# Nanobody swaps against a DUF669 domain-containing protein

Target, the DUF669 domain-containing protein from Phascolarctobacterium faecium: MAIKLVETGFSIIPEGIYIFKIVEVEYKKDFGKMIITLATKKGMKQIERYNLVKSNGEANEGAMKAFSFFAKTALNDFSLDEIDENDLIGCFVKGVIEHDRRESTKDPDKMVTFTKLTNLEPAIGFEESESSKGDPLDDLDNL

Starting nanobody, numbered sequentially along the chain: EVQLVESGGGLVQAGGSLRLSCVASGITLSRRNVAWYRQPPGNERDWVATILGSRTSYADSVKGRFTVSRDNAKNTLYLQMNSLEPEDTATYYCWDGKKDIWGQGTLVTVSS

Predicted structure:
């Protein structure tokens, strides 16, 4: 009888709709970088990065809007005007993973795949289906 | 040490009410994603209610009957359960999303 080994390496998240838990937040204040680590129920990781300050030191309004929308979605409170970014840890979002295949900048004969997280919606927790059937987000809309 | 301790469970007749408490130590519950879950006998753990900031959310099966609240001064999460039905019989757990920790649970039994 053989013991079946389990995967121990990093896996790219397949395209689809997922519930993510925010598991880590790092704000590199001196560089204006916000780094958010999200995990699926199965433990696959997605990293969202927001460069809130441009290289010239000015605020990056596009990144600020994107991060603000992310934070308000995770906290399910679109009336917020400020946050402590550590309040995001343990909150959930629903989103879509899409693949973006590009030529490698180091080797144009190789293709690389990036994951994009789009269409963010509020979520309650992993007990929701990863499909939309019976979606607790409809319940949140009623509150 | 971080702990969540549930209490208030017991045996109650259908149509009755109970209030569950979850006292936290080692963490401050304010401004966090905290929730009640329940595990019916022989079944998986089901989401019941969430409080996040000032917003509350409920599973369809408990809407209008259960109310989640938080007393920040007492660092305590509450679940007021009214109009209890036998289907509400379960062990009830509080959960803190940030630390991903659970309490020990408190058993609620609703007799017909």

All structures and outcomes here are computed predictions, not laboratory measurements.

## CDR1 and CDR2 near target Asp87, Asn76 and Leu75

The first mutant changes Arg31 to Asn and Arg55 to Val in the starting nanobody, our initial template. Arg31 forms a salt bridge with target Asp87, while Arg55 hydrogen-bonds to the backbone of target Asn76 and lies against Asn76 and Asp77. Predicted affinity falls sharply, and the complex cannot be modelled with confidence. Both swaps remove a positive charge near an aspartate, but neither can be blamed individually.

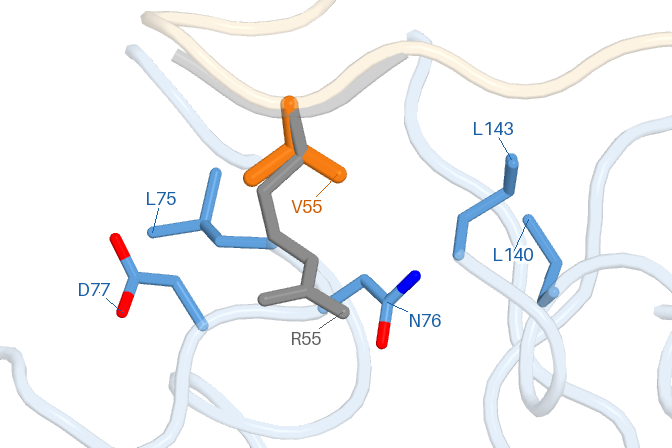
Arg55 to Val, laid onto the template's pose near target Leu75, Asn76 and Asp77, with the old side chain gray, the new one orange and target residues blue. In every panel, a dashed line is a polar contact in that particular model; the text counts only contacts that most of the models share.

Next is Leu52 to Ile, where the leucine rests on target Leu75 and Cys91. The mutant is inferior by the score and has no dependable placement. Isoleucine is just as hydrophobic but branches closer to the backbone, so shape probably matters here.

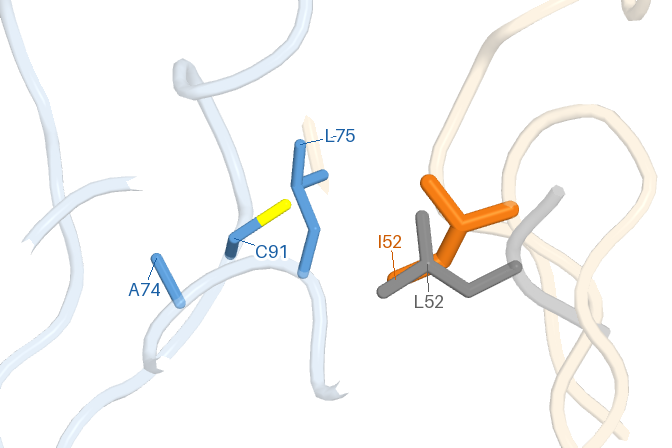
Leu52 to Ile, with target Ala74, Leu75 and Cys91.

Arg55 to Ser shortens the side chain that meets target Asn76 and Asp77. Predicted affinity holds about level, so the template stays. Serine hydrogen-bonds to Asn76 in a shifted pose. Binder Ser57 reaches target Ile124 and binder Lys98 leans on target Asn86, while Arg31 loses its close packing with Asp87. Arginine's charge seems dispensable at 55.

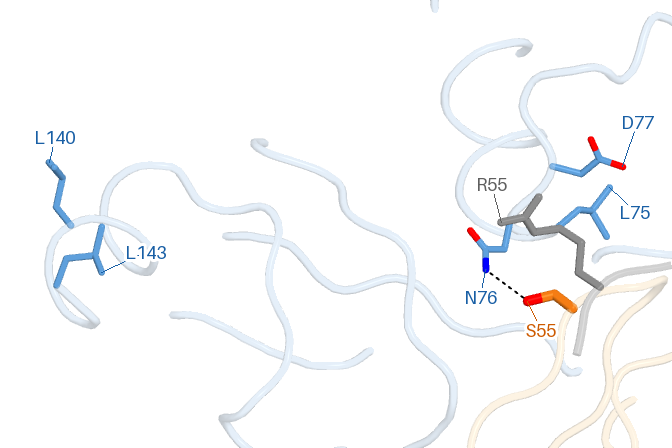
Arg55 to Ser, with target Leu75, Asn76 and Asp77.

Arg55 to Asn puts a neutral amide in place of that same arginine beside target Asn76 and Asp77. Predicted affinity rises, and this becomes the template. Asn55 keeps the hydrogen bond to the Asn76 backbone. Binder Thr50 and Ser57 now touch target Ile124, and binder Lys98 settles against target Asn86. A compact amide may preserve the bond while letting neighboring residues sit closer.

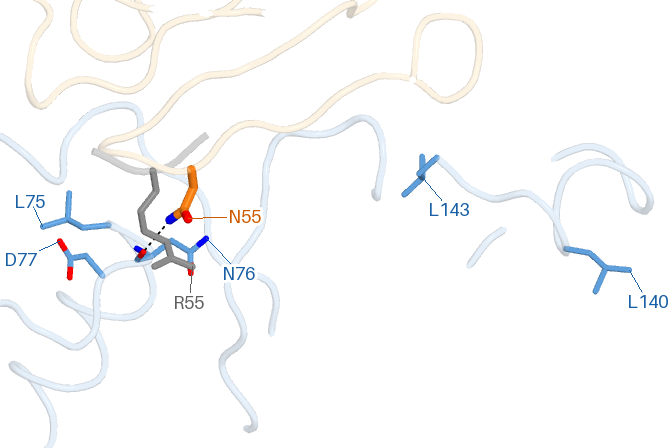
Arg55 to Asn, with target Leu75, Asn76 and Asp77.

## Around target Lys21, Asn86, Gly90 and Cys91

In CDR3, Gly97 to Asn adds a side chain to a residue whose backbone hydrogen-bonds to target Lys21. By the score, the mutant is far inferior. No reliable complex emerges, possibly because there is too little room for the amide.

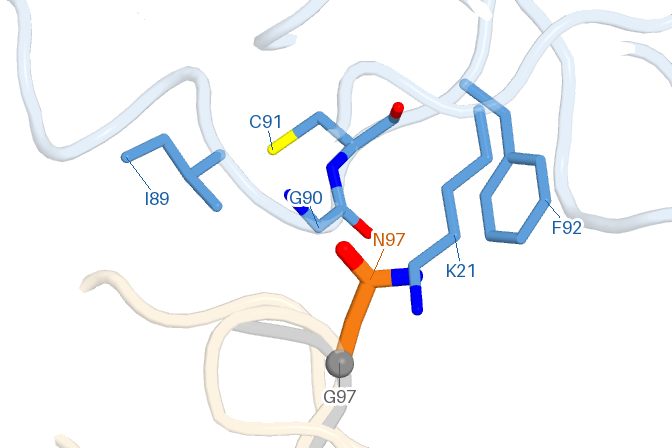
Gly97 to Asn, laid onto the template's pose near target Lys21, Gly90 and Phe92.

Lys98 to Gly strips a residue that hydrogen-bonds to the backbone of target Asn86 and lies along Asn86 and Ile89. Predicted affinity falls steeply, and the nanobody's position becomes uncertain. Glycine cannot supply lysine's reach or contact surface, and it may also loosen the loop.

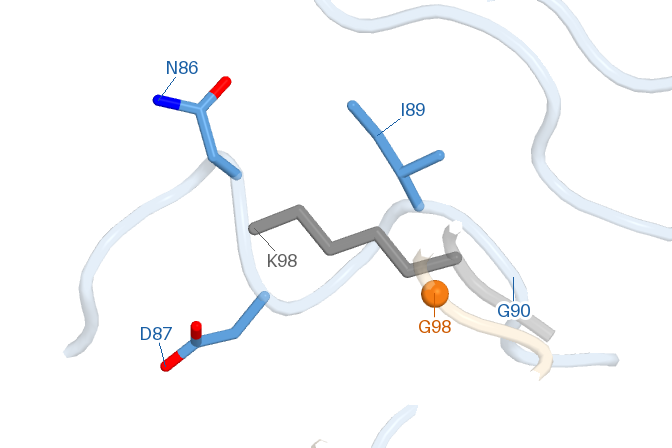
Lys98 to Gly, laid onto the template's pose near target Asn86 and Ile89.

Asn33, in CDR1, hydrogen-bonds to the backbone of target Gly90 and touches Cys91. With Asn33 to Arg, predicted affinity falls a long way. No trustworthy pose is found, and a plausible reading is that arginine is too long for such a close approach to the target backbone.

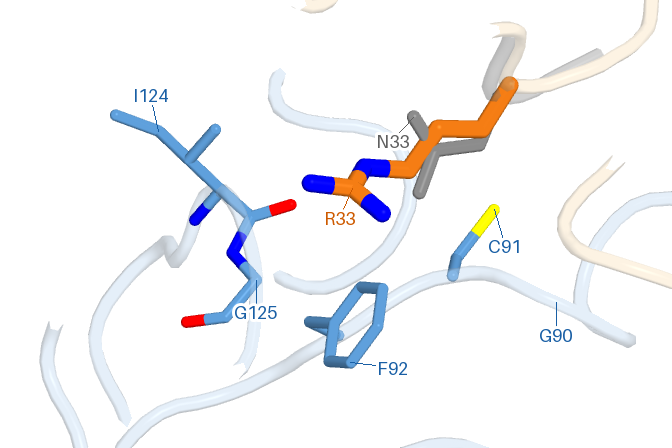
Asn33 to Arg, laid onto the template's pose near target Gly90, Cys91 and Phe92.

## CDR2 at target Leu75 and Ile124

Leu52 to Phe brings an aromatic ring to the contact with target Leu75 and Cys91. This one is much inferior by the score, with no convincing binding arrangement. Taken with the isoleucine result, it suggests that hydrophobicity alone is not enough.

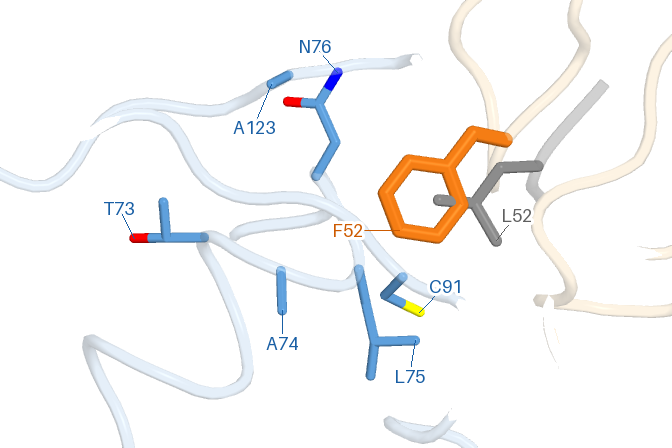
Leu52 to Phe, with target Ala74, Leu75, Asn76 and Cys91.

The next mutant pairs Ser57 to Tyr with Tyr58 to Val. Ser57 touches target Ile124, whereas Tyr58 has no consistent target contact. The pair is superior by the score, and both swaps enter the template. Tyr57 keeps the Ile124 contact and adds a hydrogen bond to target Asn76, while Val58 also makes no lasting contact. The pose shifts, separating binder Trp47 from target Glu127 and binder Leu52 from target Cys91. Tyrosine's ring and hydroxyl suit this mixed hydrophobic and polar surface, but no mutant separates its effect from that of Val58.

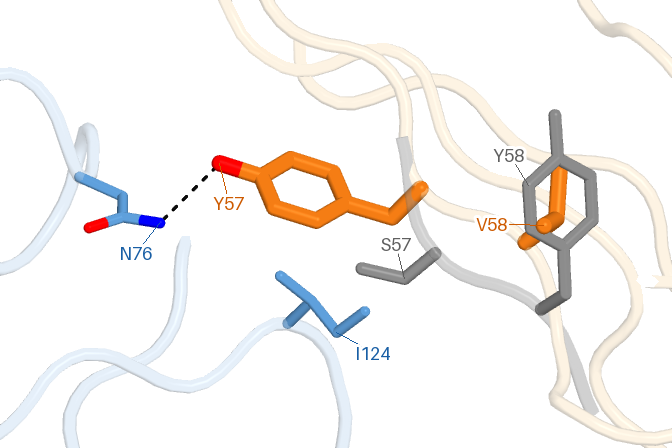
Ser57 to Tyr and Tyr58 to Val, with target Asn76 and Ile124.

## CDR3 beside target Ile89 and Lys21

Lys98 to Thr places a short, branched residue where lysine spans target Asn86 and Ile89. There is a large fall in predicted affinity. Threonine still touches Ile89 and hydrogen-bonds to its backbone, but it loses Asn86. Glycine is also too short to get there, so reaching Asn86 may be what counts.

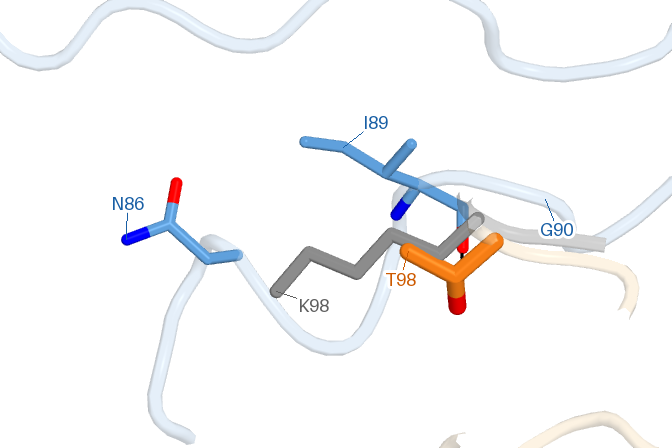
Lys98 to Thr, with target Asn86, Ile89 and Gly90.

Gly97 to Phe adds a ring at the backbone contact with target Lys21. The score marks it as far inferior, and the complex is too uncertain to read contacts from. As with asparagine, crowding is the likely cause.

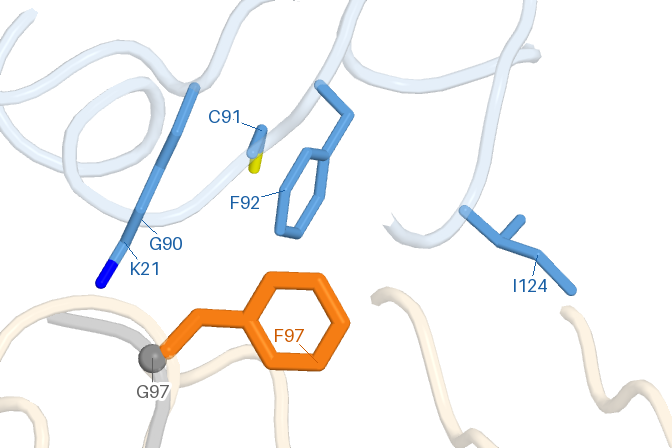
Gly97 to Phe, laid onto the template's pose near target Lys21, Gly90 and Phe92.

## The target's Leu75 and Asp87 contacts

Leu52 to Val trims the side chain that, in the current template, rests on target Leu75. Predicted affinity falls heavily. Valine only grazes target Ala74, Leu75 and Cys91. As the pose moves, binder Asn33 meets Cys91 and binder Asn55 bonds to the Leu75 backbone, but binder Arg31 loses its salt bridge to target Asp87. Valine appears too short, and all three replacements point to a need for leucine's particular shape.

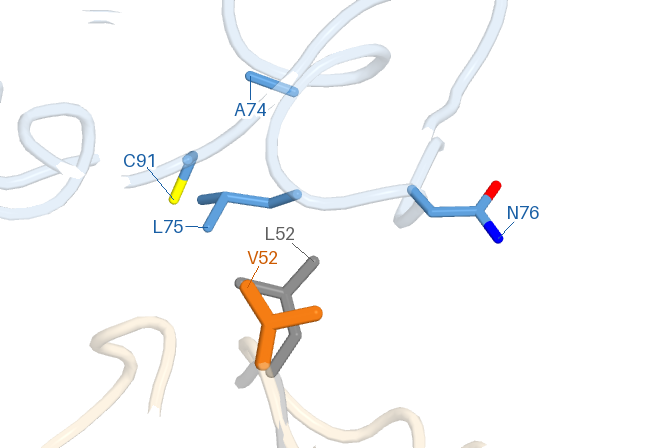
Leu52 to Val, with target Ala74, Leu75 and Cys91.

Arg31 to His alters the residue that touches target Asp87 and pairs with its charge. Predicted affinity is essentially unchanged, and the template keeps arginine. Histidine stays against Asp87 without a salt bridge, so the charge pairing looks optional as long as contact remains.

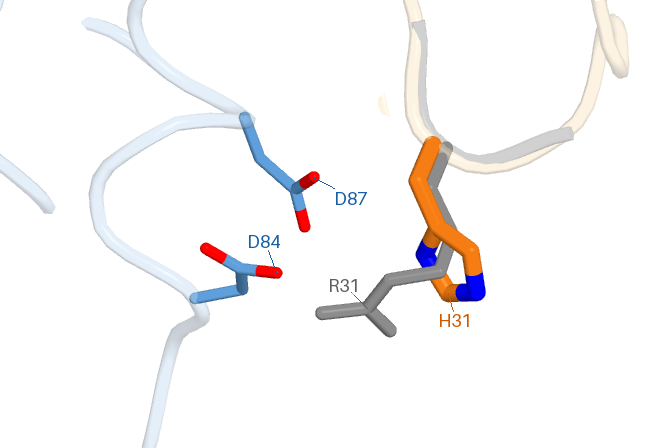
Arg31 to His, with target Asp84 and Asp87.

## CDR3 against target Lys21 and Gly90

Gly97 to Ser adds a small hydroxyl-bearing side chain at the backbone bond to target Lys21. Predicted affinity rises, making this the template. Ser97 retains that bond, nestles against target Gly90 and hydrogen-bonds to its backbone. In the shifted pose, binder Asn33 gains a bond to the backbone of target Ile124, while binder Asp100 loses its salt bridge with Lys21. Serine seems small enough to fit where asparagine and phenylalanine do not.

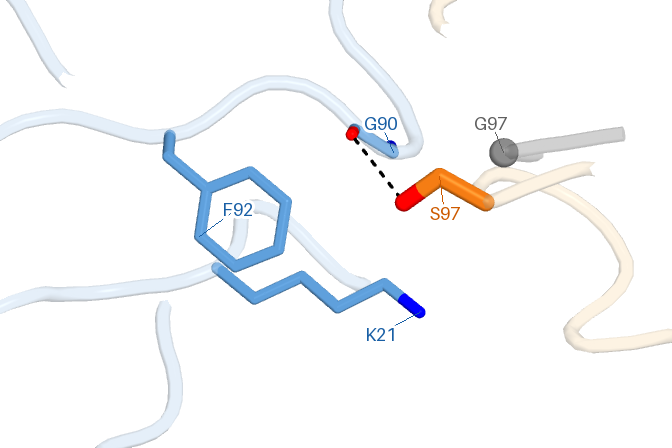
Gly97 to Ser, with target Lys21, Gly90 and Phe92.

Ser97 to Thr adds a methyl group to the residue now bonded to target Lys21 and Gly90. The mutant comes out far inferior by the score. Threonine keeps both bonds and also touches target Phe92, but the pose shifts and binder Asn33 loses its bond to target Ile124. The methyl may nudge the surfaces out of alignment, though the contacts do not fully explain so large a loss.

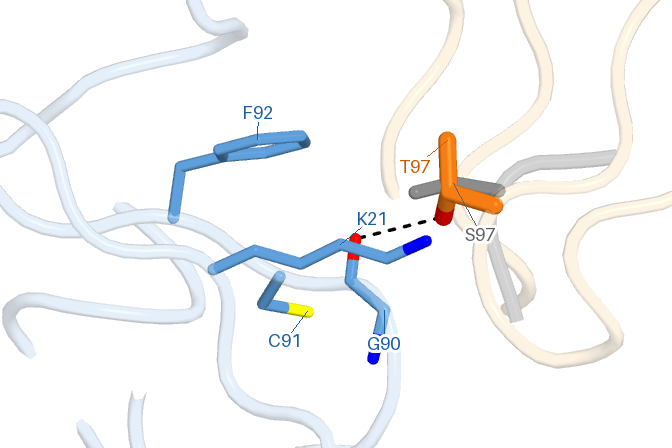
Ser97 to Thr, with target Lys21, Gly90, Cys91 and Phe92.

## The whole interface

The best design carries Arg55 to Asn, Ser57 to Tyr, Tyr58 to Val and Gly97 to Ser. It is far superior to the starting nanobody by the score, although its modelled interface is only moderately confident.

Final sequence: EVQLVESGGGLVQAGGSLRLSCVASGITLSRRNVAWYRQPPGNERDWVATILGSNTYVADSVKGRFTVSRDNAKNTLYLQMNSLEPEDTATYYCWDSKKDIWGQGTLVTVSS

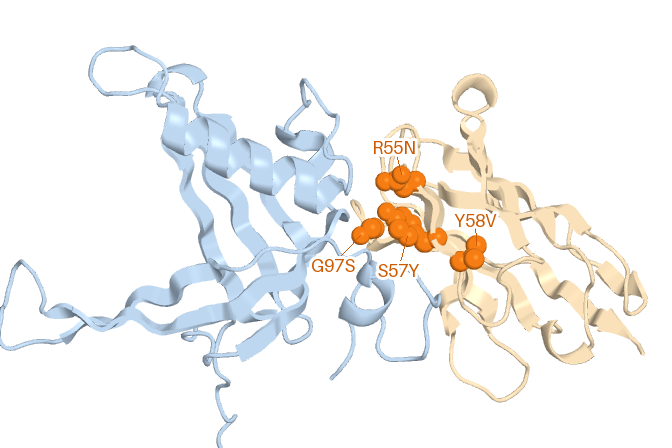
The final complex, with the target pale blue, the binder pale orange and the side chains that differ from the start as orange spheres.

For this target, the predictions favor a close fit with hydrogen bonds to its backbone. On the binder, that means serine at 97 against target Gly90, asparagine at 33 bonding to Gly90 and Ile124, and lysine at 98 reaching Asn86 across Ile89. They also favor leucine at 52 on target Leu75, asparagine at 55 by Asn76, and tyrosine at 57 linking Asn76 and Ile124, tested only together with Val58. Arginine and histidine do about equally well at 31, beside target Asp87.

Binder Trp95 on target Phe92, Trp47 and Thr50 on Ile124, and Asp60 on Glu130 complete the modelled interface, but none of them is varied here. The predictions argue against anything larger than serine at 97, short side chains at 98, arginine at 33, and beta-branched or aromatic replacements for Leu52.